# Interface mutations in a minibinder against a DUF3598 domain-containing protein

The target was a DUF3598 domain-containing protein from Oscillatoriales.

Target sequence: MSETAQLTNFKVFPKHTGVWEGDWTILDADCKETLRFTAVLTQKIVDNEWRQTNVQTYANGKSETQNFVGHVVGEGQVQIESPDSVFANYKTLATEVGDNLIIFQIWDKATGILRAVETINLVSSDRRIRTTQSLTEDGKLRGVMVIVEHKIE

Starting binder sequence: RVIYLNREEVAEYFLELAATADKLEARIANGEELTEEEKRELDKAEMIMMFLGKSGFSVKTAERIVKASQ

All structures and binding outcomes described here were predicted by computation, and none was tested by experiment.

## Helix 2 and the loops

The first variant, Asp43Gln/Leu52Ile, left computed binding essentially unchanged, so the starting design remained the parent, the design on which further mutations were made. In helix 2 of the binder, Asp43 had rested against target Arg142, and Gln43 hydrogen-bonded to it. Ile52 kept the leucine's contact with target Phe37 and also reached Leu35, without net benefit.

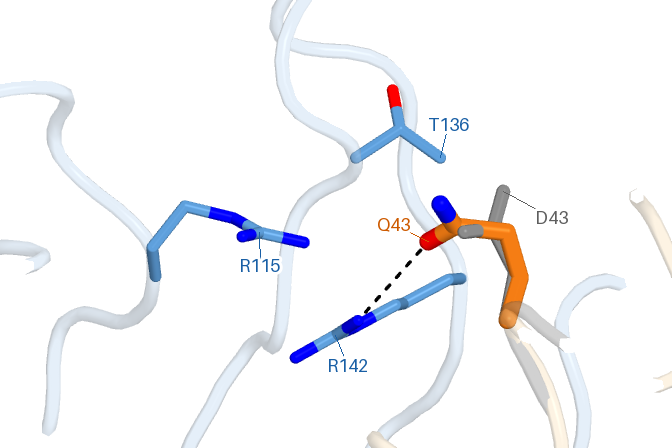
Asp43Gln beside target Arg115, Thr136 and Arg142, with the old side chain in gray, the new one in orange and target residues in blue. These views use one predicted model apiece and draw its polar contacts as dashes; the text follows the consensus of the predictions, so the two can differ.

Ile3Met/Phe57Tyr was favored by the calculation and became the parent. Both mutations lay in loops. Residue 3 kept its main-chain hydrogen bond to target Arg36, and residue 57 only grazed the target with either ring. In helix 3, binder Thr61 gained a contact with target Gln66, but these small differences did not clearly explain the improvement.

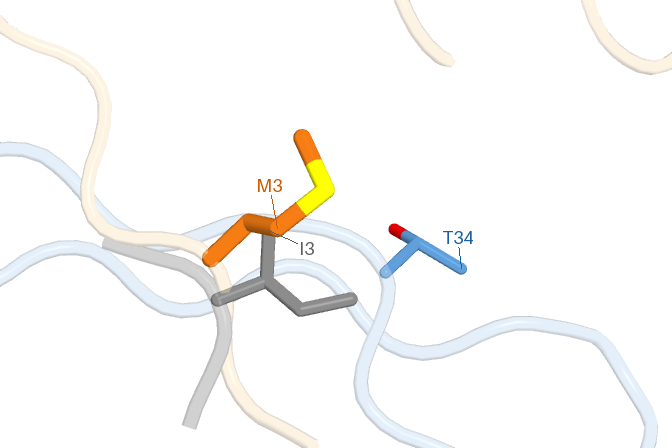
Ile3Met next to target Thr34.

With Leu5Val/Gly56Ala, computed binding went down. In the binder's N-terminal loop, Val5 preserved both the packing against target Leu35 and the backbone bond to Arg36. In the loop after helix 2, Ala56 pressed against target Asn54 and Gln66, which glycine had only brushed. The shorter side chain at position 5 or the loss of glycine's backbone freedom may have been responsible.

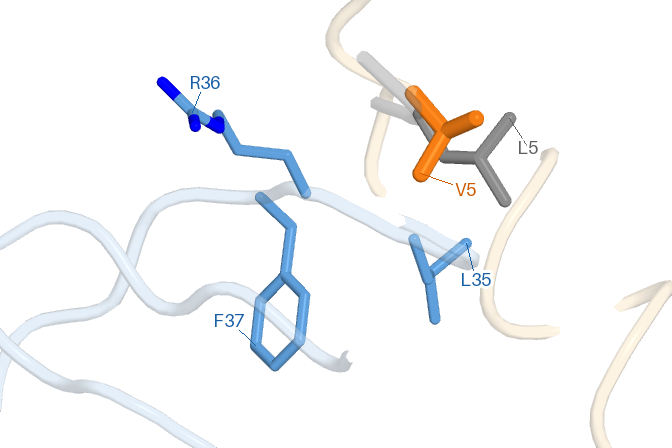
Leu5Val with target Leu35, Arg36 and Phe37.

The calculation disfavored Tyr4Leu/Ser55Thr/Tyr57Phe. Leu4 still lay against target Arg36, and Thr55, like serine, met target Trp24 and Phe37. The restored Phe57 formed a main-chain hydrogen bond with target Val86, while binder Met50 lost target Phe87 and gained Arg115. Threonine's extra methyl group may have fitted poorly against the aromatic rings, although the contacts identified no single cause.

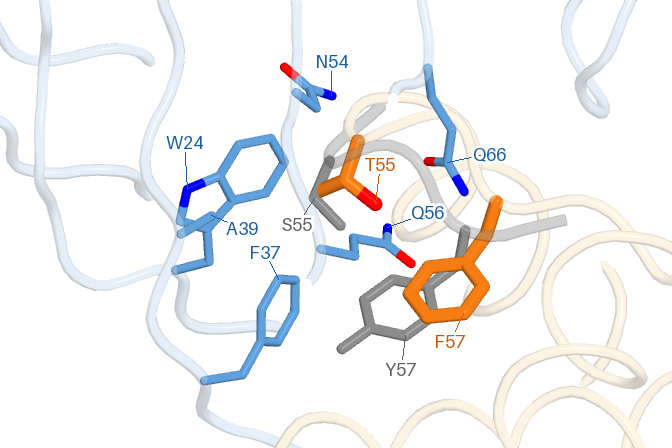
Ser55Thr and Tyr57Phe among target Trp24, Phe37, Asn54, Gln56 and Gln66.

## Helix 2 on the target's sheet

Phe51Ile/Lys54Arg/Gly56Gln sent computed binding sharply down. The ring of binder Phe51 had spanned target Ile26, Thr132, Ser134 and the strand from Gly143 to Met145, whereas isoleucine reached only Ile26 and Met145. Arg54 retained the salt bridge to target Glu118, and the new glutamine lodged against target Asn54, Gln66 and Phe68. Loss of the broad aromatic contact was a plausible cause, though it was not tested alone.

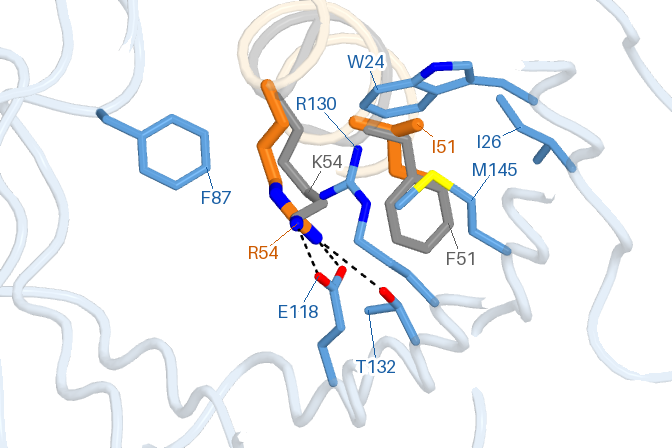
Lys54Arg and Phe51Ile with target Trp24, Ile26, Phe87, Glu118, Thr132 and Met145.

Phe14Glu/Asp43Glu was disfavored by the calculation. In helix 1, Phe14 had touched target Val86, and its replacement made no lasting contact. Glu43 kept the parent's salt bridge to target Arg142, added another to Arg115 and reached Thr136. Any gain from this pairing may have been outweighed by putting a charge in place of a hydrophobic ring.

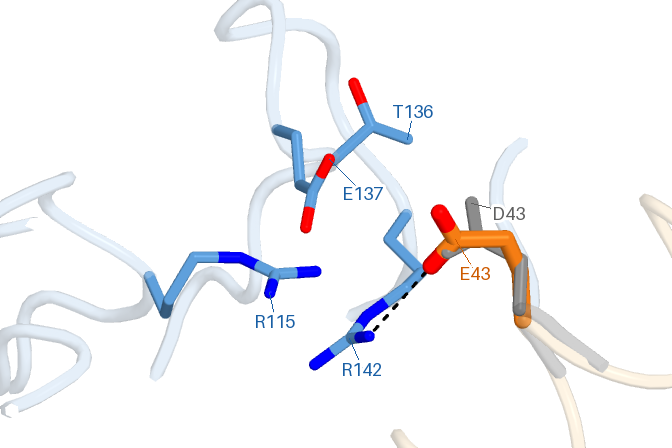
Asp43Glu near target Arg115, Thr136, Glu137 and Arg142.

For Glu46Tyr/Met50Ile/Ser55Met, computed binding fell steeply. Tyrosine removed the salt bridge between binder position 46 and target Arg142. Met50 had lain across target Phe87, Tyr90 and Ala116, of which the shorter, branched isoleucine kept only Tyr90. Met55 extended beyond target Trp24 and Phe37 to Ala39. Lost charge pairing, thinner packing and crowding could each have contributed.

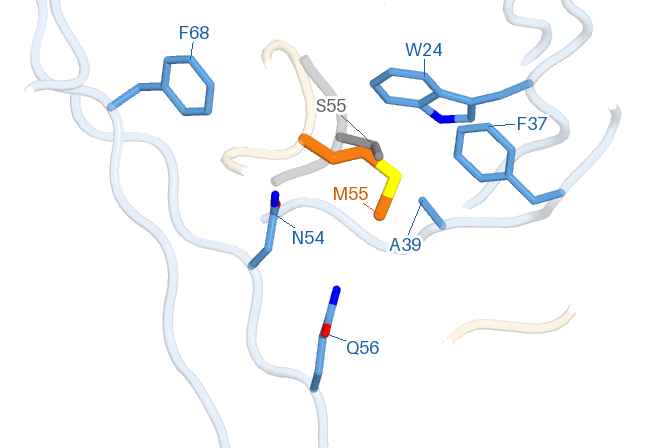
Ser55Met with target Trp24, Phe37, Ala39 and Asn54.

Asp43Glu/Ser58Leu was strongly disfavored by the calculation. Glu43 paired with target Arg142 as aspartate had. In the binder's loop, Leu58 lay against target Gln66, Asp84 and Ser85, a polar patch that serine had scarcely touched. Binder Arg7, Phe14 and Thr61 each lost a contact, which suggested that a bulky nonpolar group at this patch had shifted the binder.

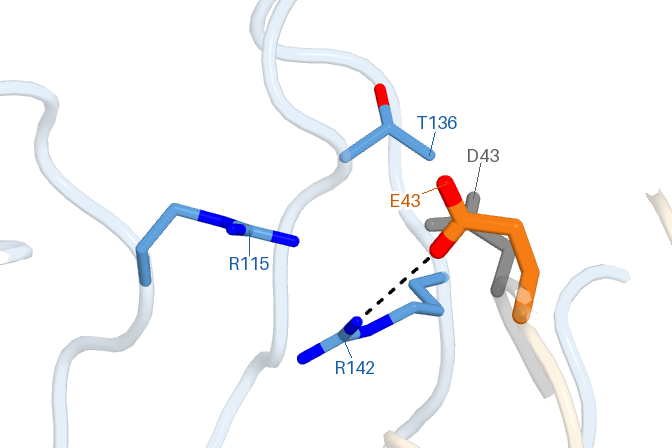
Asp43Glu with target Arg115, Thr136 and Arg142.

Met50Leu/Lys54Ile lowered computed binding. Leu50, like isoleucine before it, held target Tyr90 but lost Phe87 and Ala116. Ile54 kept the lysine's packing against target Trp24, Phe87 and Met145 and added Ile106, but could not form the salt bridge to Glu118. The costs of reduced reach and lost charge could not be separated.

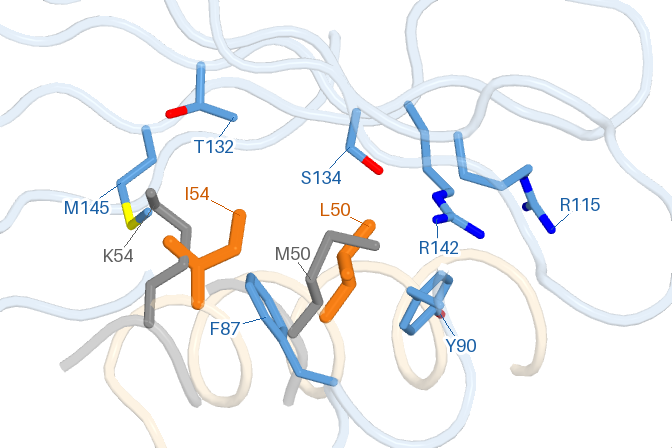
Lys54Ile and Met50Leu with target residues including Phe87, Tyr90 and Met145.

With Lys54Met/Ser55Ala, computed binding went up, and this variant became the parent. Met54 gave up the salt bridge to target Glu118 but kept the hydrophobic contacts, and it removed a positive charge from beside target Arg130. Ala55 retained target Trp24 and Phe37, along with the backbone hydrogen bond to Asn54. A small nonpolar side chain probably suited those rings better than a hydroxyl, although either mutation could have supplied the gain.

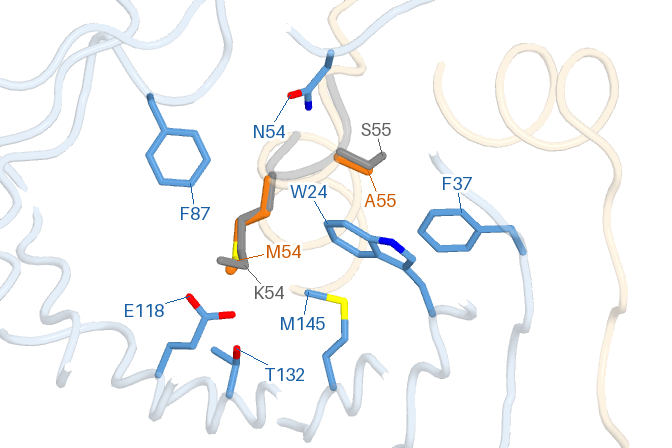
Lys54Met and Ser55Ala with target Trp24, Phe37, Asn54, Phe87, Glu118 and Met145.

Leu5Ile/Phe51Leu caused a large drop in computed binding. Ile5 reproduced the parent's contacts with target Leu35 and Arg36. Leu51 kept only target Ile26 and Met145, losing Thr132, Ser134, Gly143 and Val144 just as isoleucine had. The repeated pattern suggested that a branched aliphatic side chain could not replace the flat ring on this part of the sheet.

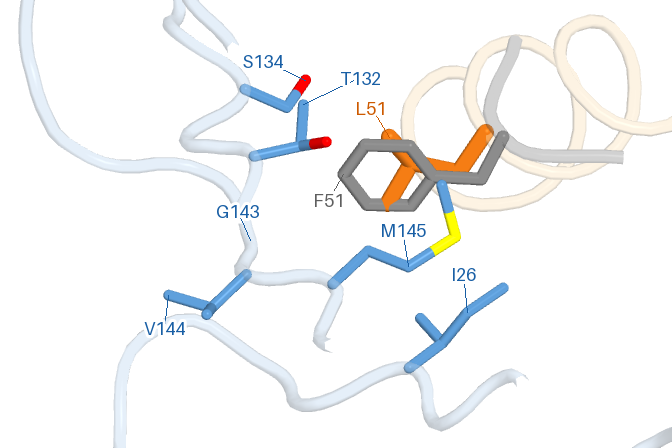
Phe51Leu against target Ile26, Thr132, Ser134, Gly143, Val144 and Met145.

## The end of helix 2 and the adjoining loop

The calculation strongly disfavored Arg1His/Met49Tyr/Gly56Leu. The variant could not be placed reliably on the target, so its contacts were unknown. In the parent, all three positions had made only glancing contact: Arg1 with target Glu33 and Thr34, Met49 with target Val86, and Gly56 with target Asn54, Gln56 and Gln66. Leucine may have lacked room in the loop, consistent with the other variants that replaced this glycine.

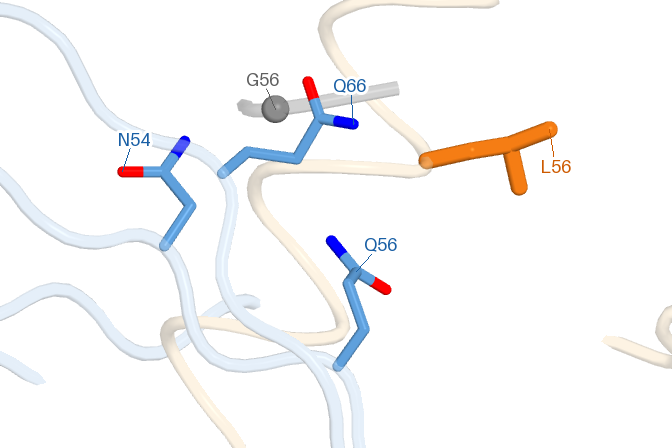
Gly56Leu near target Asn54, Gln56 and Gln66, with the variant superimposed on the parent's pose.

Gly53Trp/Ala55Ile brought computed binding down. Trp53 packed against target Phe87, which glycine had hardly reached, and Ile55 kept the alanine's contacts. Between them, binder Met54 moved from target Trp24 to Phe104 and Ile106, while farther along the helix Asp43 lost its salt bridge to target Arg142. The added bulk appeared to have disturbed the seating of helix 2.

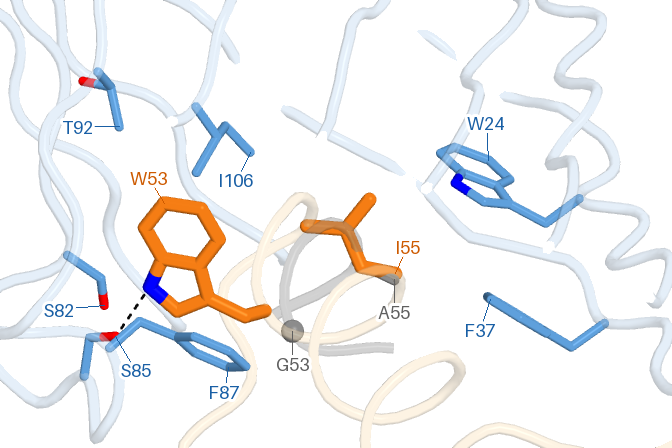
Ala55Ile and Gly53Trp with target Trp24, Phe37, Phe87 and Ile106.

## The charged edges and the hydrophobic center

Asp43Leu/Met50Ile was disfavored by the calculation. Leu43 still touched target Arg142 but could not pair with its charge. Met50 contacted only target Tyr90 in this parent, and isoleucine did the same. The lost salt bridge was thus the more evident explanation, though a cost at position 50 could not be excluded.

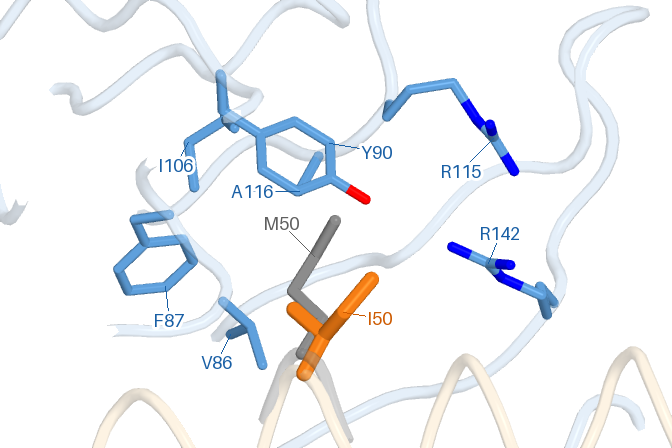
Met50Ile among target Phe87, Tyr90, Ile106 and Ala116.

With Arg27Lys/Arg64Gln, computed binding stayed about level, and the parent was retained. Position 27 in helix 1 had no persistent target contact with either side chain. In helix 3, Arg64 had packed against target Tyr58 and formed a salt bridge with Glu64, whereas glutamine hydrogen-bonded to Tyr58. Either the salt bridge contributed little or the new bond compensated for it.

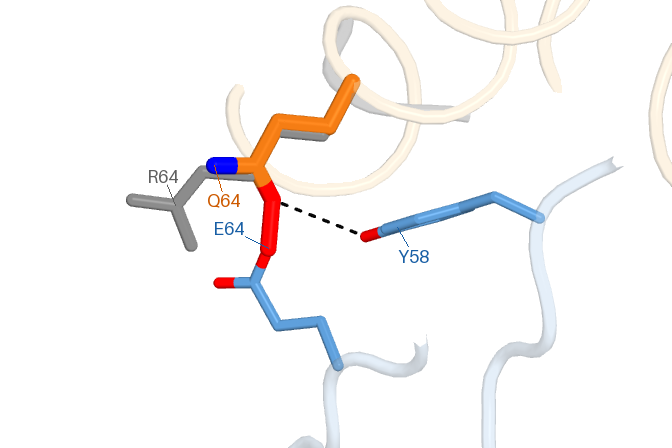
Arg64Gln beside target Tyr58 and Glu64.

Arg1Ser/Ile48Leu/Met54Lys raised computed binding and was carried forward. Residue 1 remained at the fringe of the interface, while Leu48 settled against target Ile26, which isoleucine had only skimmed. Lys54 recovered the salt bridge to target Glu118 and made a backbone hydrogen bond to target Asn54, though it again lay near Arg130. Binder Met47, Met49 and Met50 gained contacts with target Ser134, Val86 and Phe87, respectively. Closer packing along helix 2 may have explained the gain, so the result did not establish lysine as better than methionine.

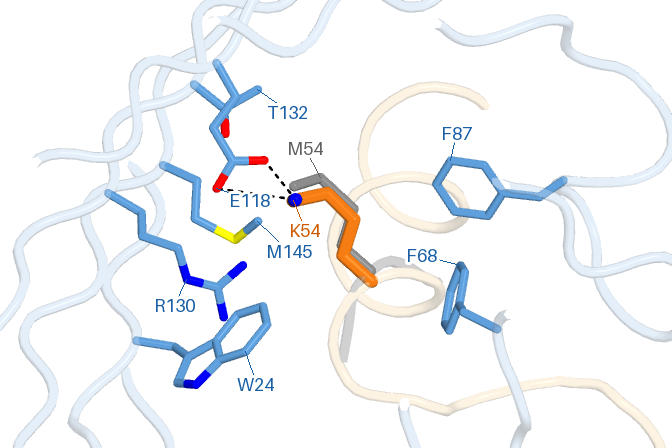
Met54Lys with target Trp24, Phe87, Glu118, Arg130 and Met145.

## The interface as a whole

This last variant was the best overall, with a confidently modelled interface and computed binding far above that of the starting design. It differed from the start by Arg1Ser/Ile3Met/Ile48Leu/Ser55Ala/Phe57Tyr.

Final binder sequence: SVMYLNREEVAEYFLELAATADKLEARIANGEELTEEEKRELDKAEMLMMFLGKAGYSVKTAERIVKASQ

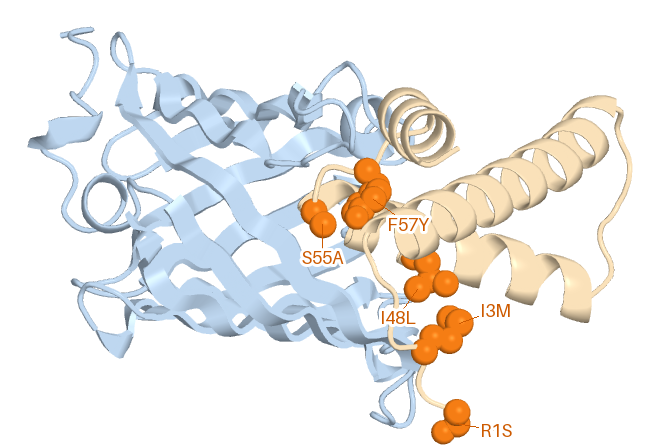
The final complex, with the target in pale blue, the binder in pale orange and side chains that differ from the start as orange spheres.

The predictions favored a binder that laid the hydrophobic face of helix 2 across the target's sheet. That face had an aromatic Phe51 at its center, Leu48 against target Ile26, and a long, flexible Met50 beside target Phe87 and Tyr90. Position 54 accommodated lysine or methionine, both unbranched chains able to lie along target Trp24, Phe87 and Met145. The best designs kept the next positions small, with Ala55 and Gly56.

Around this center, the favored designs paired the backbone of binder residues 3 and 5 with target Arg36 and rested helix 3 on target Tyr58. They kept acidic residues at positions 43 and 46 near target Arg142, although glutamine was tolerated at 43. Because mutations were always combined, individual effects remained inferences. Within that limit, the predictions argued against aliphatic replacements for Phe51, branched residues at 50, a charge in place of Phe14, and added bulk at 53, 55, 56 or 58.